Biochemist: The target is a DUF5791 family protein from Halorubellus: MFHDQRHDVDGLSVDDLRAEYAQDLAAVVESHGVDAVVDATGLDRDAVERLADADLPEGLSLADAAAVLSLKDGVADPDTVVEIACDHLLLGMTTGVMDVDAVESDLAIELDAKEVQQKIERRAPMSFDEYVHIQHVIASRQR

The starting minibinder is: SLRELLEAFYEEVDGSEERREFFMRQIKDRGDADRFLRFLARVADEEDVEELRRVYEETGDAEAFADLALEIMRKEVER

In silico complex, binder last:
């Protein structure tokens, strides 16, 4: 799952973290084949082809990334993957002593504190890029 | 794994007055408390999580919730 692979981001930039996730998703696509991933996830074929090249499509949702990851043996269903990813963010905020205002203050992307709260609560969809940025902020505080 | 996440959280929060107090403030928000209950439901005994839910619903006491939640987590860490 996403949290198991990237909970310690010692010295990684946001771009490095994004690239590591992109490689993980590419490995799943390569092992299953583009056609099989399209059939299983319902994603656009062009998006799946970009994932195979470790190139994250702009606007890729966390839910769609979870759907691809869930094809890997031993990974939970997509909805559970998303829920655990958001729980990991919540738990990290506690251990890092960060409320949503602190997270917003450190984010390089444009999200206000209310948007951060809603996305972590799963009341609004989170893009994969948003997840990577939020996770990086939270994990950086805990180093 | 979820157990590793739970263990790390427990050790950091139980070992720090600042983090424990922040946790208590955080779970005063019902949405955060519900997400915590959902997380625990995946890793802890259903009976313990049901008891924690009842304490939260009956009292609204963040300190009682945090104490019991940390006790449940400690039990899981020690298994």
């Amino acid at each position: 799952m996403f949290h198991d692979q990237r909970h310690d981001v010692d010295g990684l930039s946001v771009d490095d973290l994004r690239a590591e996730y992109a490689q993980d998703l590419a490995a799943v696509v390569e092992s299953h084949g583009v056609d099989a991933v399209v059939d299983a996830t319902g994603l656009d074929r062009d998006a799946v082809e970009r994932l195979a090249d470790a190139d994250l499509p702009e606007g890729l949702s966390l839910a769609d990334a979870a759907a691809v990851l869930s094809l890997k043996d031993g990974v939970a269903d997509p909805d559970t993957v998303v829920e655990i990813a958001c729980d990991h963010l919540l738990l990290g905020m506690t251990t890092g002593v960060m409320d949503v205002d602190a997270v917003e203050s450190d984010l390089a992307i444009e999200l206000d504190a209310k948007e951060v709260q809603q996305k972590i609560e799963r009341r609004a969809p989170m893009s994969f890029d948003e997840y990577v940025h939020i996770q990086h902020v939270i994990a950086s505080r805990q180093r | 794994s979820l157990r590793e996440l739970l263990e790390a959280f427990y050790e950091e929060v139980d070992g720090s007055e600042e983090r424990r107090e922040f946790f208590m403030r955080q779970i005063k928000d019902r949405g955060d408390a519900d997400r915590f209950l959902r997380f625990l439901a995946r890793v802890a005994d259903e009976e313990d999580v049901e008891e924690l839910r009842r304490v939260y619903e009956e009292t609204g006491d963040a300190e009682a919730f945090a104490d019991l939640a940390l006790e449940i987590m400690r039990k899981e860490v020690e298994r």

Structural biologist: All the structures and binding outcomes here are computed predictions, and none has been measured.

Biochemist: Binder Leu5 rests against target His88 and Leu91, and binder Phe36 against target Leu90 and Leu91. Does Leu5Met with Phe36Tyr make binding less effective?

Structural biologist: No, it is predicted to be more effective, so both carry forward. Met5 also reaches target His3 and Ile84, while Tyr36 keeps its packing and adds a hydrogen bond to target Thr94. Either could explain the gain.

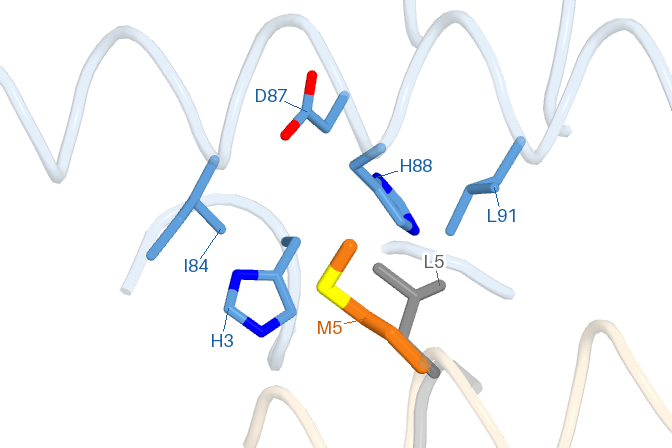
Leu5Met beside target His3, Ile84, His88 and Leu91, with the old side chain gray, the new orange and target residues blue. Only one of the repeated predictions is pictured each time, with dashes for its possible hydrogen bonds; the text goes by what most predictions agree on, which may be fewer bonds.

Biochemist: Binder Arg35 pairs with target Asp87 and bonds to the target backbone at Cys86 and Ile120. True or false: Arg35Lys with Tyr36Glu, replacing that new tyrosine, boosts affinity.

Structural biologist: False; predicted affinity falls sharply. Lys35 lies against target Leu90 and Glu121, and Glu36 only grazes target Leu91. A carboxylate probably suits these leucines poorly, though the substitutions aren't separated.

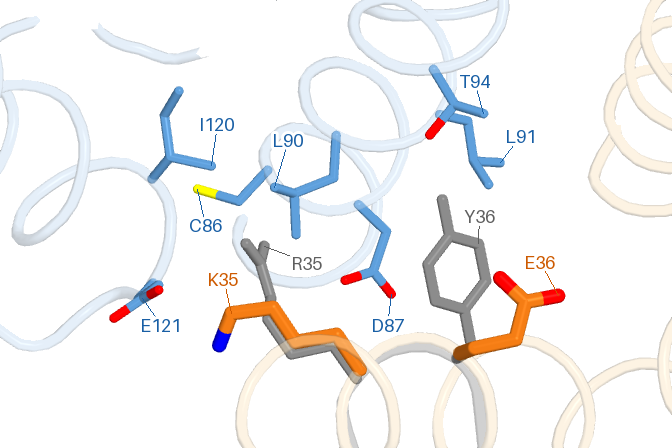
Arg35Lys and Tyr36Glu near target Asp87, Leu90, Leu91 and Thr94.

Biochemist: Binder Phe9 covers target Leu91, Thr94 and Thr95, overlapping the patch under binder Tyr36. What is your verdict on Phe9Thr with Tyr36Asp?

Structural biologist: Very unfavourable in the prediction, with no reliable bound arrangement. Trading both rings for small polar groups plausibly removes too much hydrophobic packing.

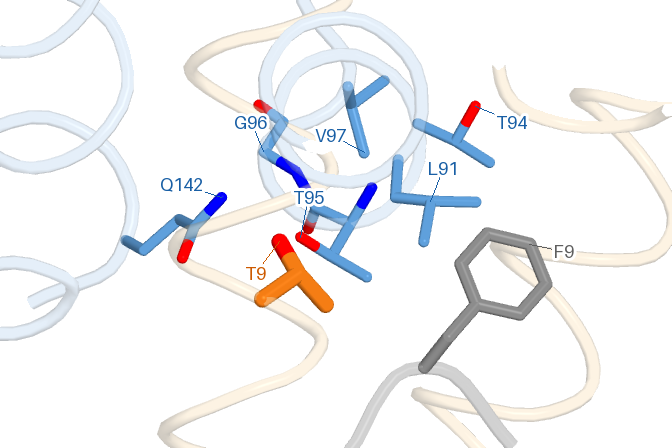
Phe9Thr, overlaid on the earlier pose, near target Leu91, Thr94 and Thr95.

Biochemist: Binder Phe22 contacts target Thr94, Val97, Met98 and Asp99. Does Phe22Tyr, together with Arg35Lys, tend to improve or spoil binding?

Structural biologist: It spoils predicted binding badly. The binder cannot be placed with confidence, so contacts can't tell us which substitution is responsible.

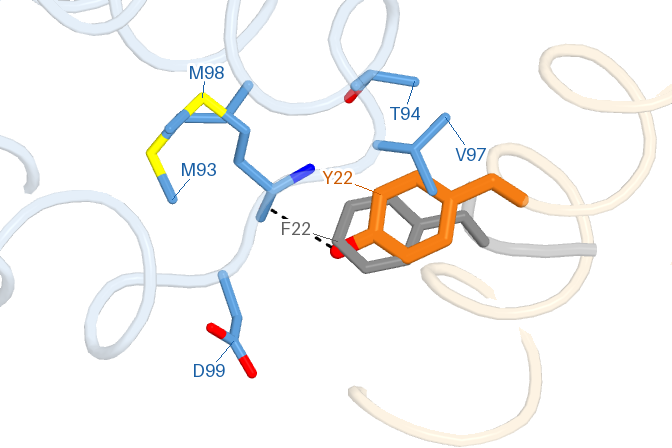
Phe22Tyr beside target Thr94, Val97, Met98 and Asp99.

Biochemist: Binder Phe23 sits on target Thr94, and binder Phe39 on target Leu91. Do Phe23Met and Phe39Leu make the binder less effective?

Structural biologist: Yes, modelled binding is weaker. Met23 hardly reaches target Thr94, although Leu39 meets target Asp87 and Leu91. The rings may fill this space better.

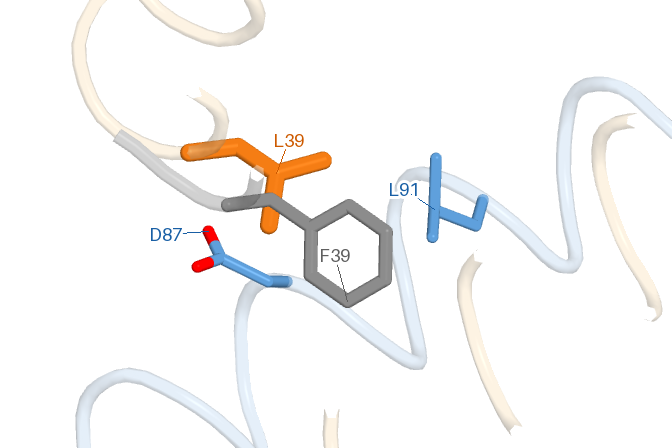
Phe39Leu beside target Asp87 and Leu91.

Biochemist: True or false: Phe39Tyr alone, keeping a ring over target Leu91, raises affinity.

Structural biologist: False; predicted affinity goes down. Tyr39 hydrogen-bonds to target Asp87, but the binder's N-terminal end loses contacts with target Asp4 and Ile84. The new bond may not repay the cost of accommodating a hydroxyl.

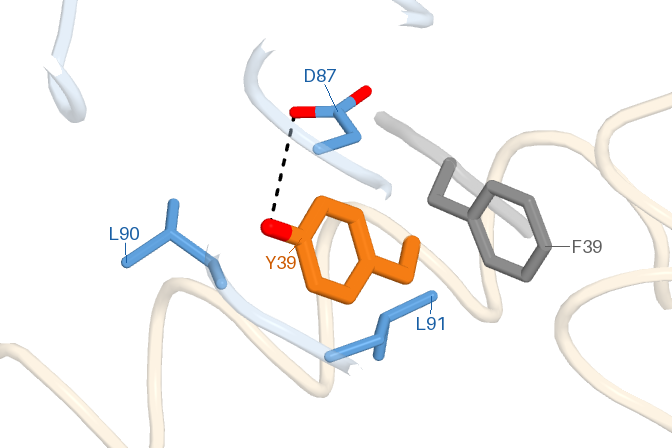
Phe39Tyr near target Asp87, Leu90 and Leu91.

Biochemist: Binder Arg25 has no lasting target contact, while Arg35 touches target Leu90 besides making its polar bonds. How do you judge Arg25Lys with Arg35Val?

Structural biologist: Favourable; predicted binding rises, making this the best design so far. Val35 packs against target Asp87 and Leu90, and binder Arg38 takes over the salt bridge to Asp87. Valine may make room for that neighbour. Lys25 still has no regular partner, but its contribution isn't isolated.

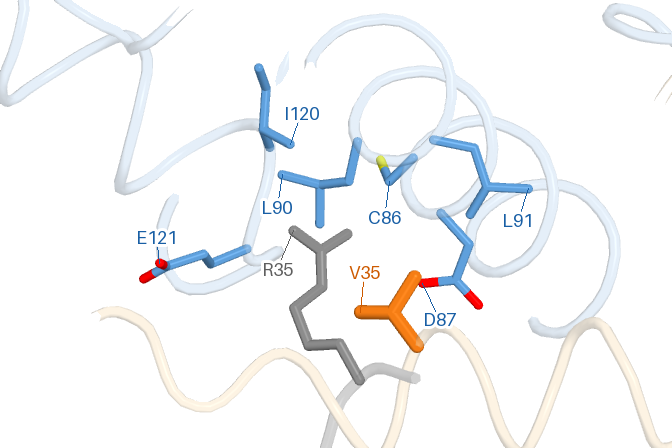
Arg35Val among target Cys86, Asp87, Leu90 and Ile120.

Biochemist: In that design, binder Arg30 forms a salt bridge with target Glu121, and Phe22 still lies along the target's Val97 loop. Does Phe22Tyr with Arg30His help or harm?

Structural biologist: It greatly harms predicted binding. Tyr22 gains hydrogen bonds to the target backbone at Met98 and Asp99, but His30 makes no stable contact. Losing the arginine's charge may matter, and so may the tyrosine.

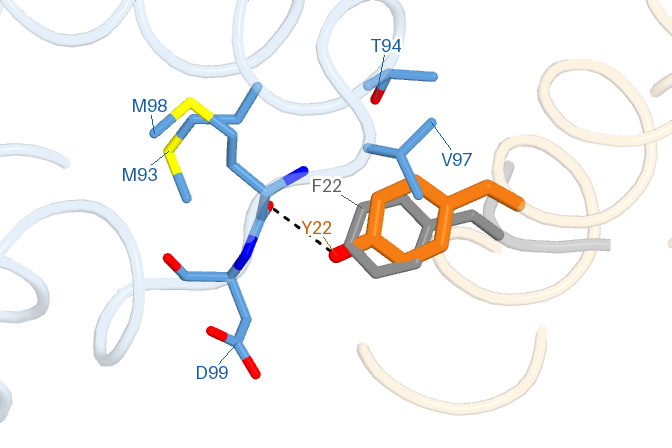
Phe22Tyr alongside target Val97, Met98 and Asp99.

Biochemist: Binder Ser1 just brushes target Asp4. Does Ser1Ala, with Arg30Trp replacing that salt-bridging arginine, weaken binding?

Structural biologist: Yes, it is predicted to be far weaker. Ala1 skims target His3 and Asp4, and Trp30 only grazes target Asp99, Val100, Gln117 and Glu121. Bulk seems a poor substitute for positive charge among these acids.

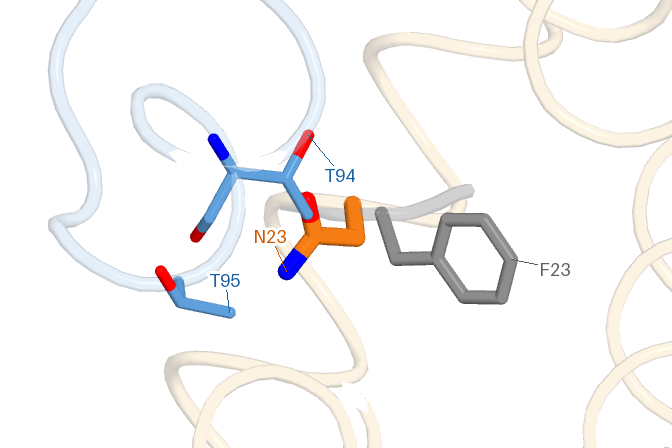
Phe23Asn, overlaid on the earlier pose, near target Thr94 and Thr95.

Biochemist: True or false: Arg30Trp with Arg42Leu boosts affinity.

Structural biologist: Before that pair, the order needs a correction: Phe23Asn, replacing the binder ring on target Thr94, comes just ahead of the Ser1Ala and Arg30Trp mutant. Its predicted binding is far worse, with no dependable placement, suggesting that a small polar side chain cannot replace the ring's packing. Neither it nor the Ser1Ala and Arg30Trp mutant carries forward.

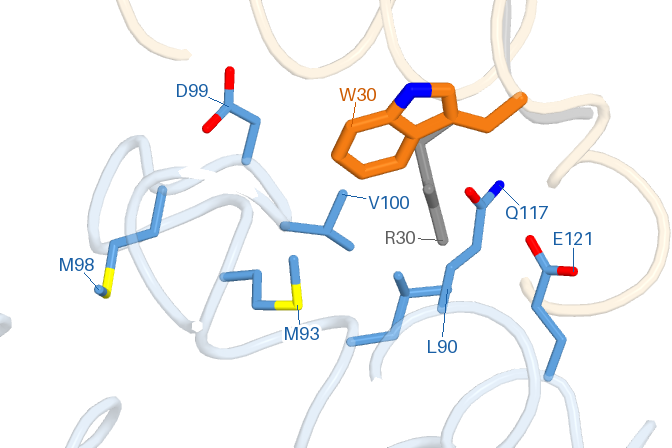
Arg30Trp, in the mutant with Ser1Ala, near target Asp99, Val100, Gln117 and Glu121.

Biochemist: Then what about Arg30Trp with Arg42Leu? Binder Arg42 pairs with target Glu83 and leans on target Ile84.

Structural biologist: Predicted affinity drops steeply. Trp30 contacts target Asp99 and Leu42 keeps target Ile84, but neither can form a salt bridge, a likely cost on this acidic surface.

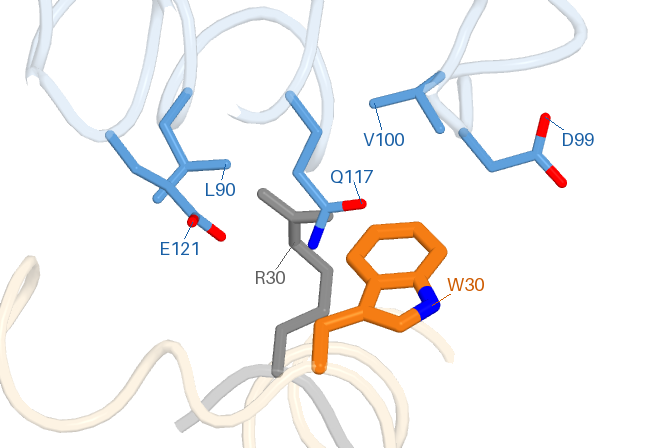
Arg30Trp near target Leu90, Asp99 and Glu121.

Biochemist: Binder Tyr36 touches target Leu91 and hydrogen-bonds to target Thr94. What is your verdict on the reversal, Tyr36Phe?

Structural biologist: Strongly unfavourable in the model, which gives no trustworthy placement. Only the hydroxyl is removed, so its bond probably matters in this design, although the starting binder docks without it.

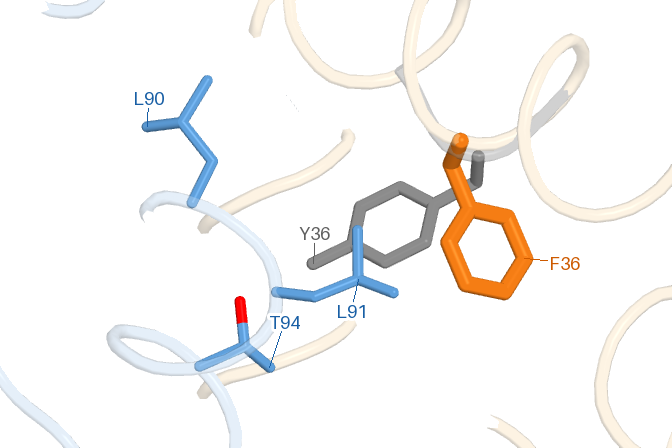
Tyr36Phe, overlaid on the earlier pose, near target Leu90, Leu91 and Thr94.

Biochemist: Binder Arg19 bonds to the backbone of target Thr95 and lies against target Val97; binder Gln26 skims target Thr94. Does Arg19Asp with Gln26Tyr improve or spoil binding?

Structural biologist: It severely spoils predicted binding, leaving the arrangement uncertain. Aspartate cannot donate arginine's hydrogen bond, but the bulkier Tyr26 could also be responsible.

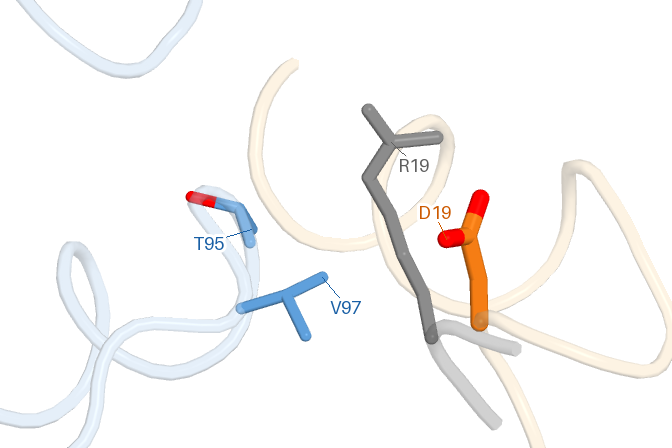
Arg19Asp, overlaid on the earlier pose, near target Thr95 and Val97.

Biochemist: Does Arg30Ser alone, replacing the partner of target Glu121, make the binder less effective?

Structural biologist: Yes, much less in the prediction. Ser30 has no persistent target contact. This isolates the position and suggests that arginine's reach and charge matter.

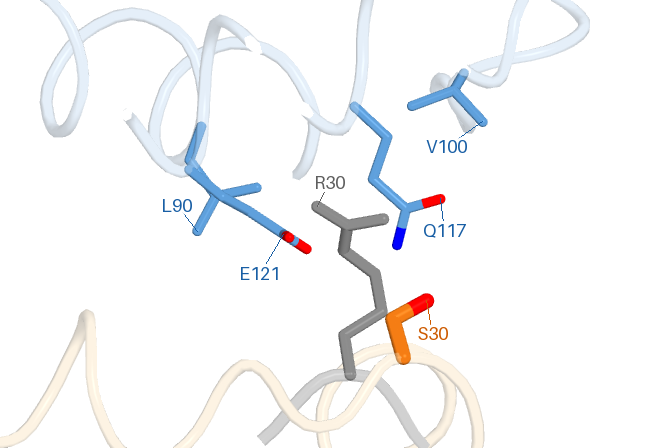
Arg30Ser near target Val100, Gln117 and Glu121.

Biochemist: True or false: Ser1Pro, at the binder's light contact with target Asp4, boosts affinity.

Structural biologist: False; computed affinity falls a long way. Pro1 lightly touches target His3 and Asp4, and binder Asp32 sits near the like-charged target Glu121. The contacts don't clearly explain so large a loss.

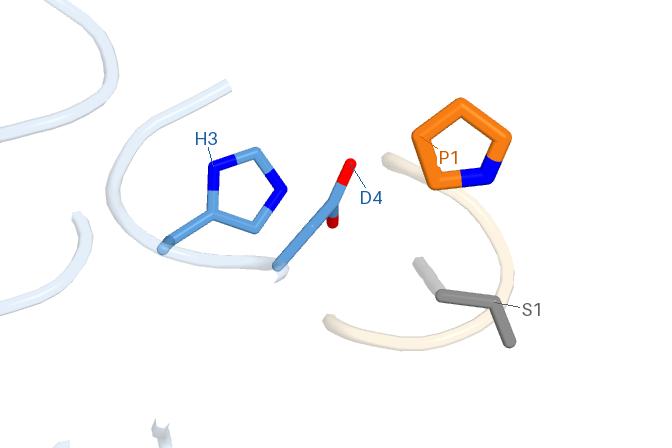
Ser1Pro beside target His3 and Asp4.

Biochemist: How do you rate Arg42Met, where the binder's arginine meets target Glu83 and Ile84?

Structural biologist: Unfavourable; predicted binding goes down. Met42 keeps the packing against Ile84, so the missing salt bridge to Glu83 is the likely cause.

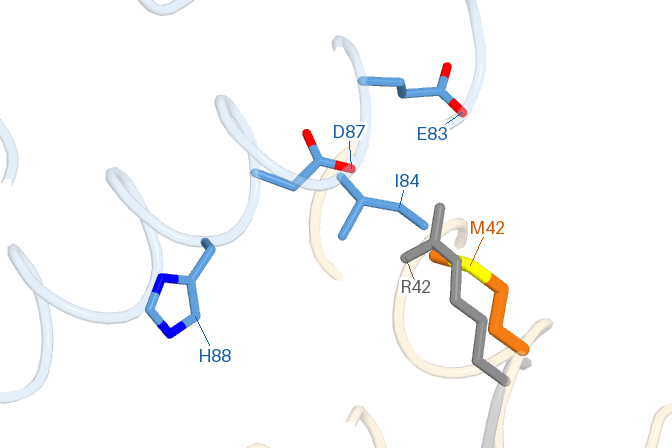
Arg42Met near target Glu83 and Ile84.

Biochemist: Binder Leu2 rests on target His3, and binder Arg19 on target Thr95 and Val97. Does Leu2Ile with Arg19Gln tend to help or hurt?

Structural biologist: It hurts modelled binding. Ile2 meets target Ile84 instead, and Gln19 keeps the backbone bond to Thr95 but loses Val97. Binder Met5 also leaves target Leu91. Reduced packing may explain it, though neither substitution is tested alone.

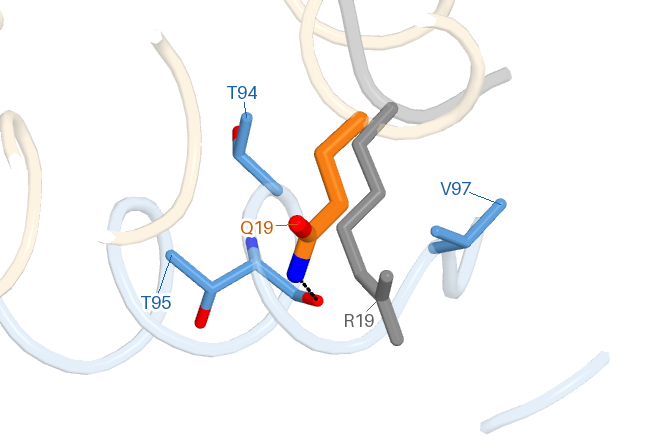
Arg19Gln near target Thr94, Thr95 and Val97.

Biochemist: Binder Asp32 scarcely reaches target Leu90. Does Asp32Leu render the binder less effective?

Structural biologist: No, predicted binding improves, and the substitution is kept. Leu32 nestles against target Leu90, Gln117 and Glu121, probably helping by adding nonpolar contact and removing an acid near Glu121. Binder Arg30 gives up Glu121 and pairs with target Asp99 and Asp101.

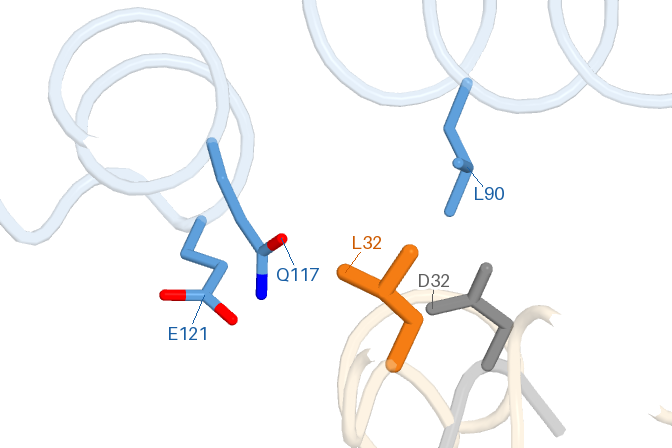
Asp32Leu beside target Leu90, Gln117 and Glu121.

Biochemist: Which design is best overall?

Structural biologist: The one carrying Leu5Met, Arg25Lys, Asp32Leu, Arg35Val and Phe36Tyr. It is predicted to bind far better than the start, with a confidently modelled interface: SLREMLEAFYEEVDGSEERREFFMKQIKDRGLADVYLRFLARVADEEDVEELRRVYEETGDAEAFADLALEIMRKEVER

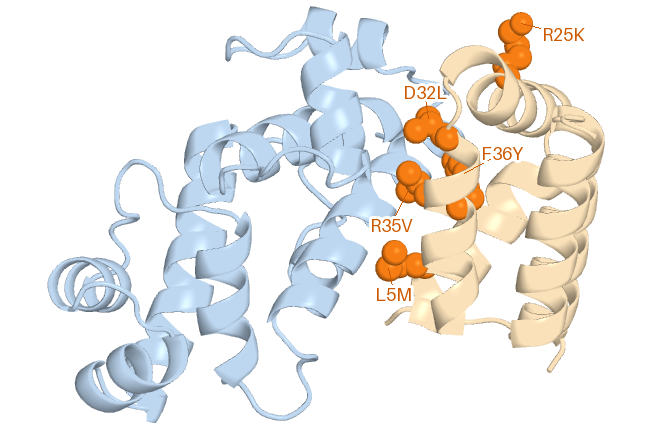
The final complex, with the target pale blue, the binder pale orange and side chains that differ from the start as orange spheres.

Biochemist: What does this target want from a binder?

Structural biologist: The predictions favor aromatic cover over target Leu90, Leu91, Thr94 and the Val97 loop, supplied by binder Phe9, Phe22, Phe23, Phe39 and Tyr36, whose hydroxyl bonds to Thr94. Around that core they favor nonpolar Leu32, along with Met5 and Val35, though those two are supported only by paired substitutions. They also favor binder arginines at 30, 38 and 42 facing the target's acids, and at 19 reaching the backbone of target Thr95.

They argue against small polar or acidic residues in the aromatic core, uncharged replacements for binder Arg30 or Arg42, and proline at position 1. An extra hydrogen bond is not enough by itself: binder Tyr39 makes one, yet the predictions prefer phenylalanine there.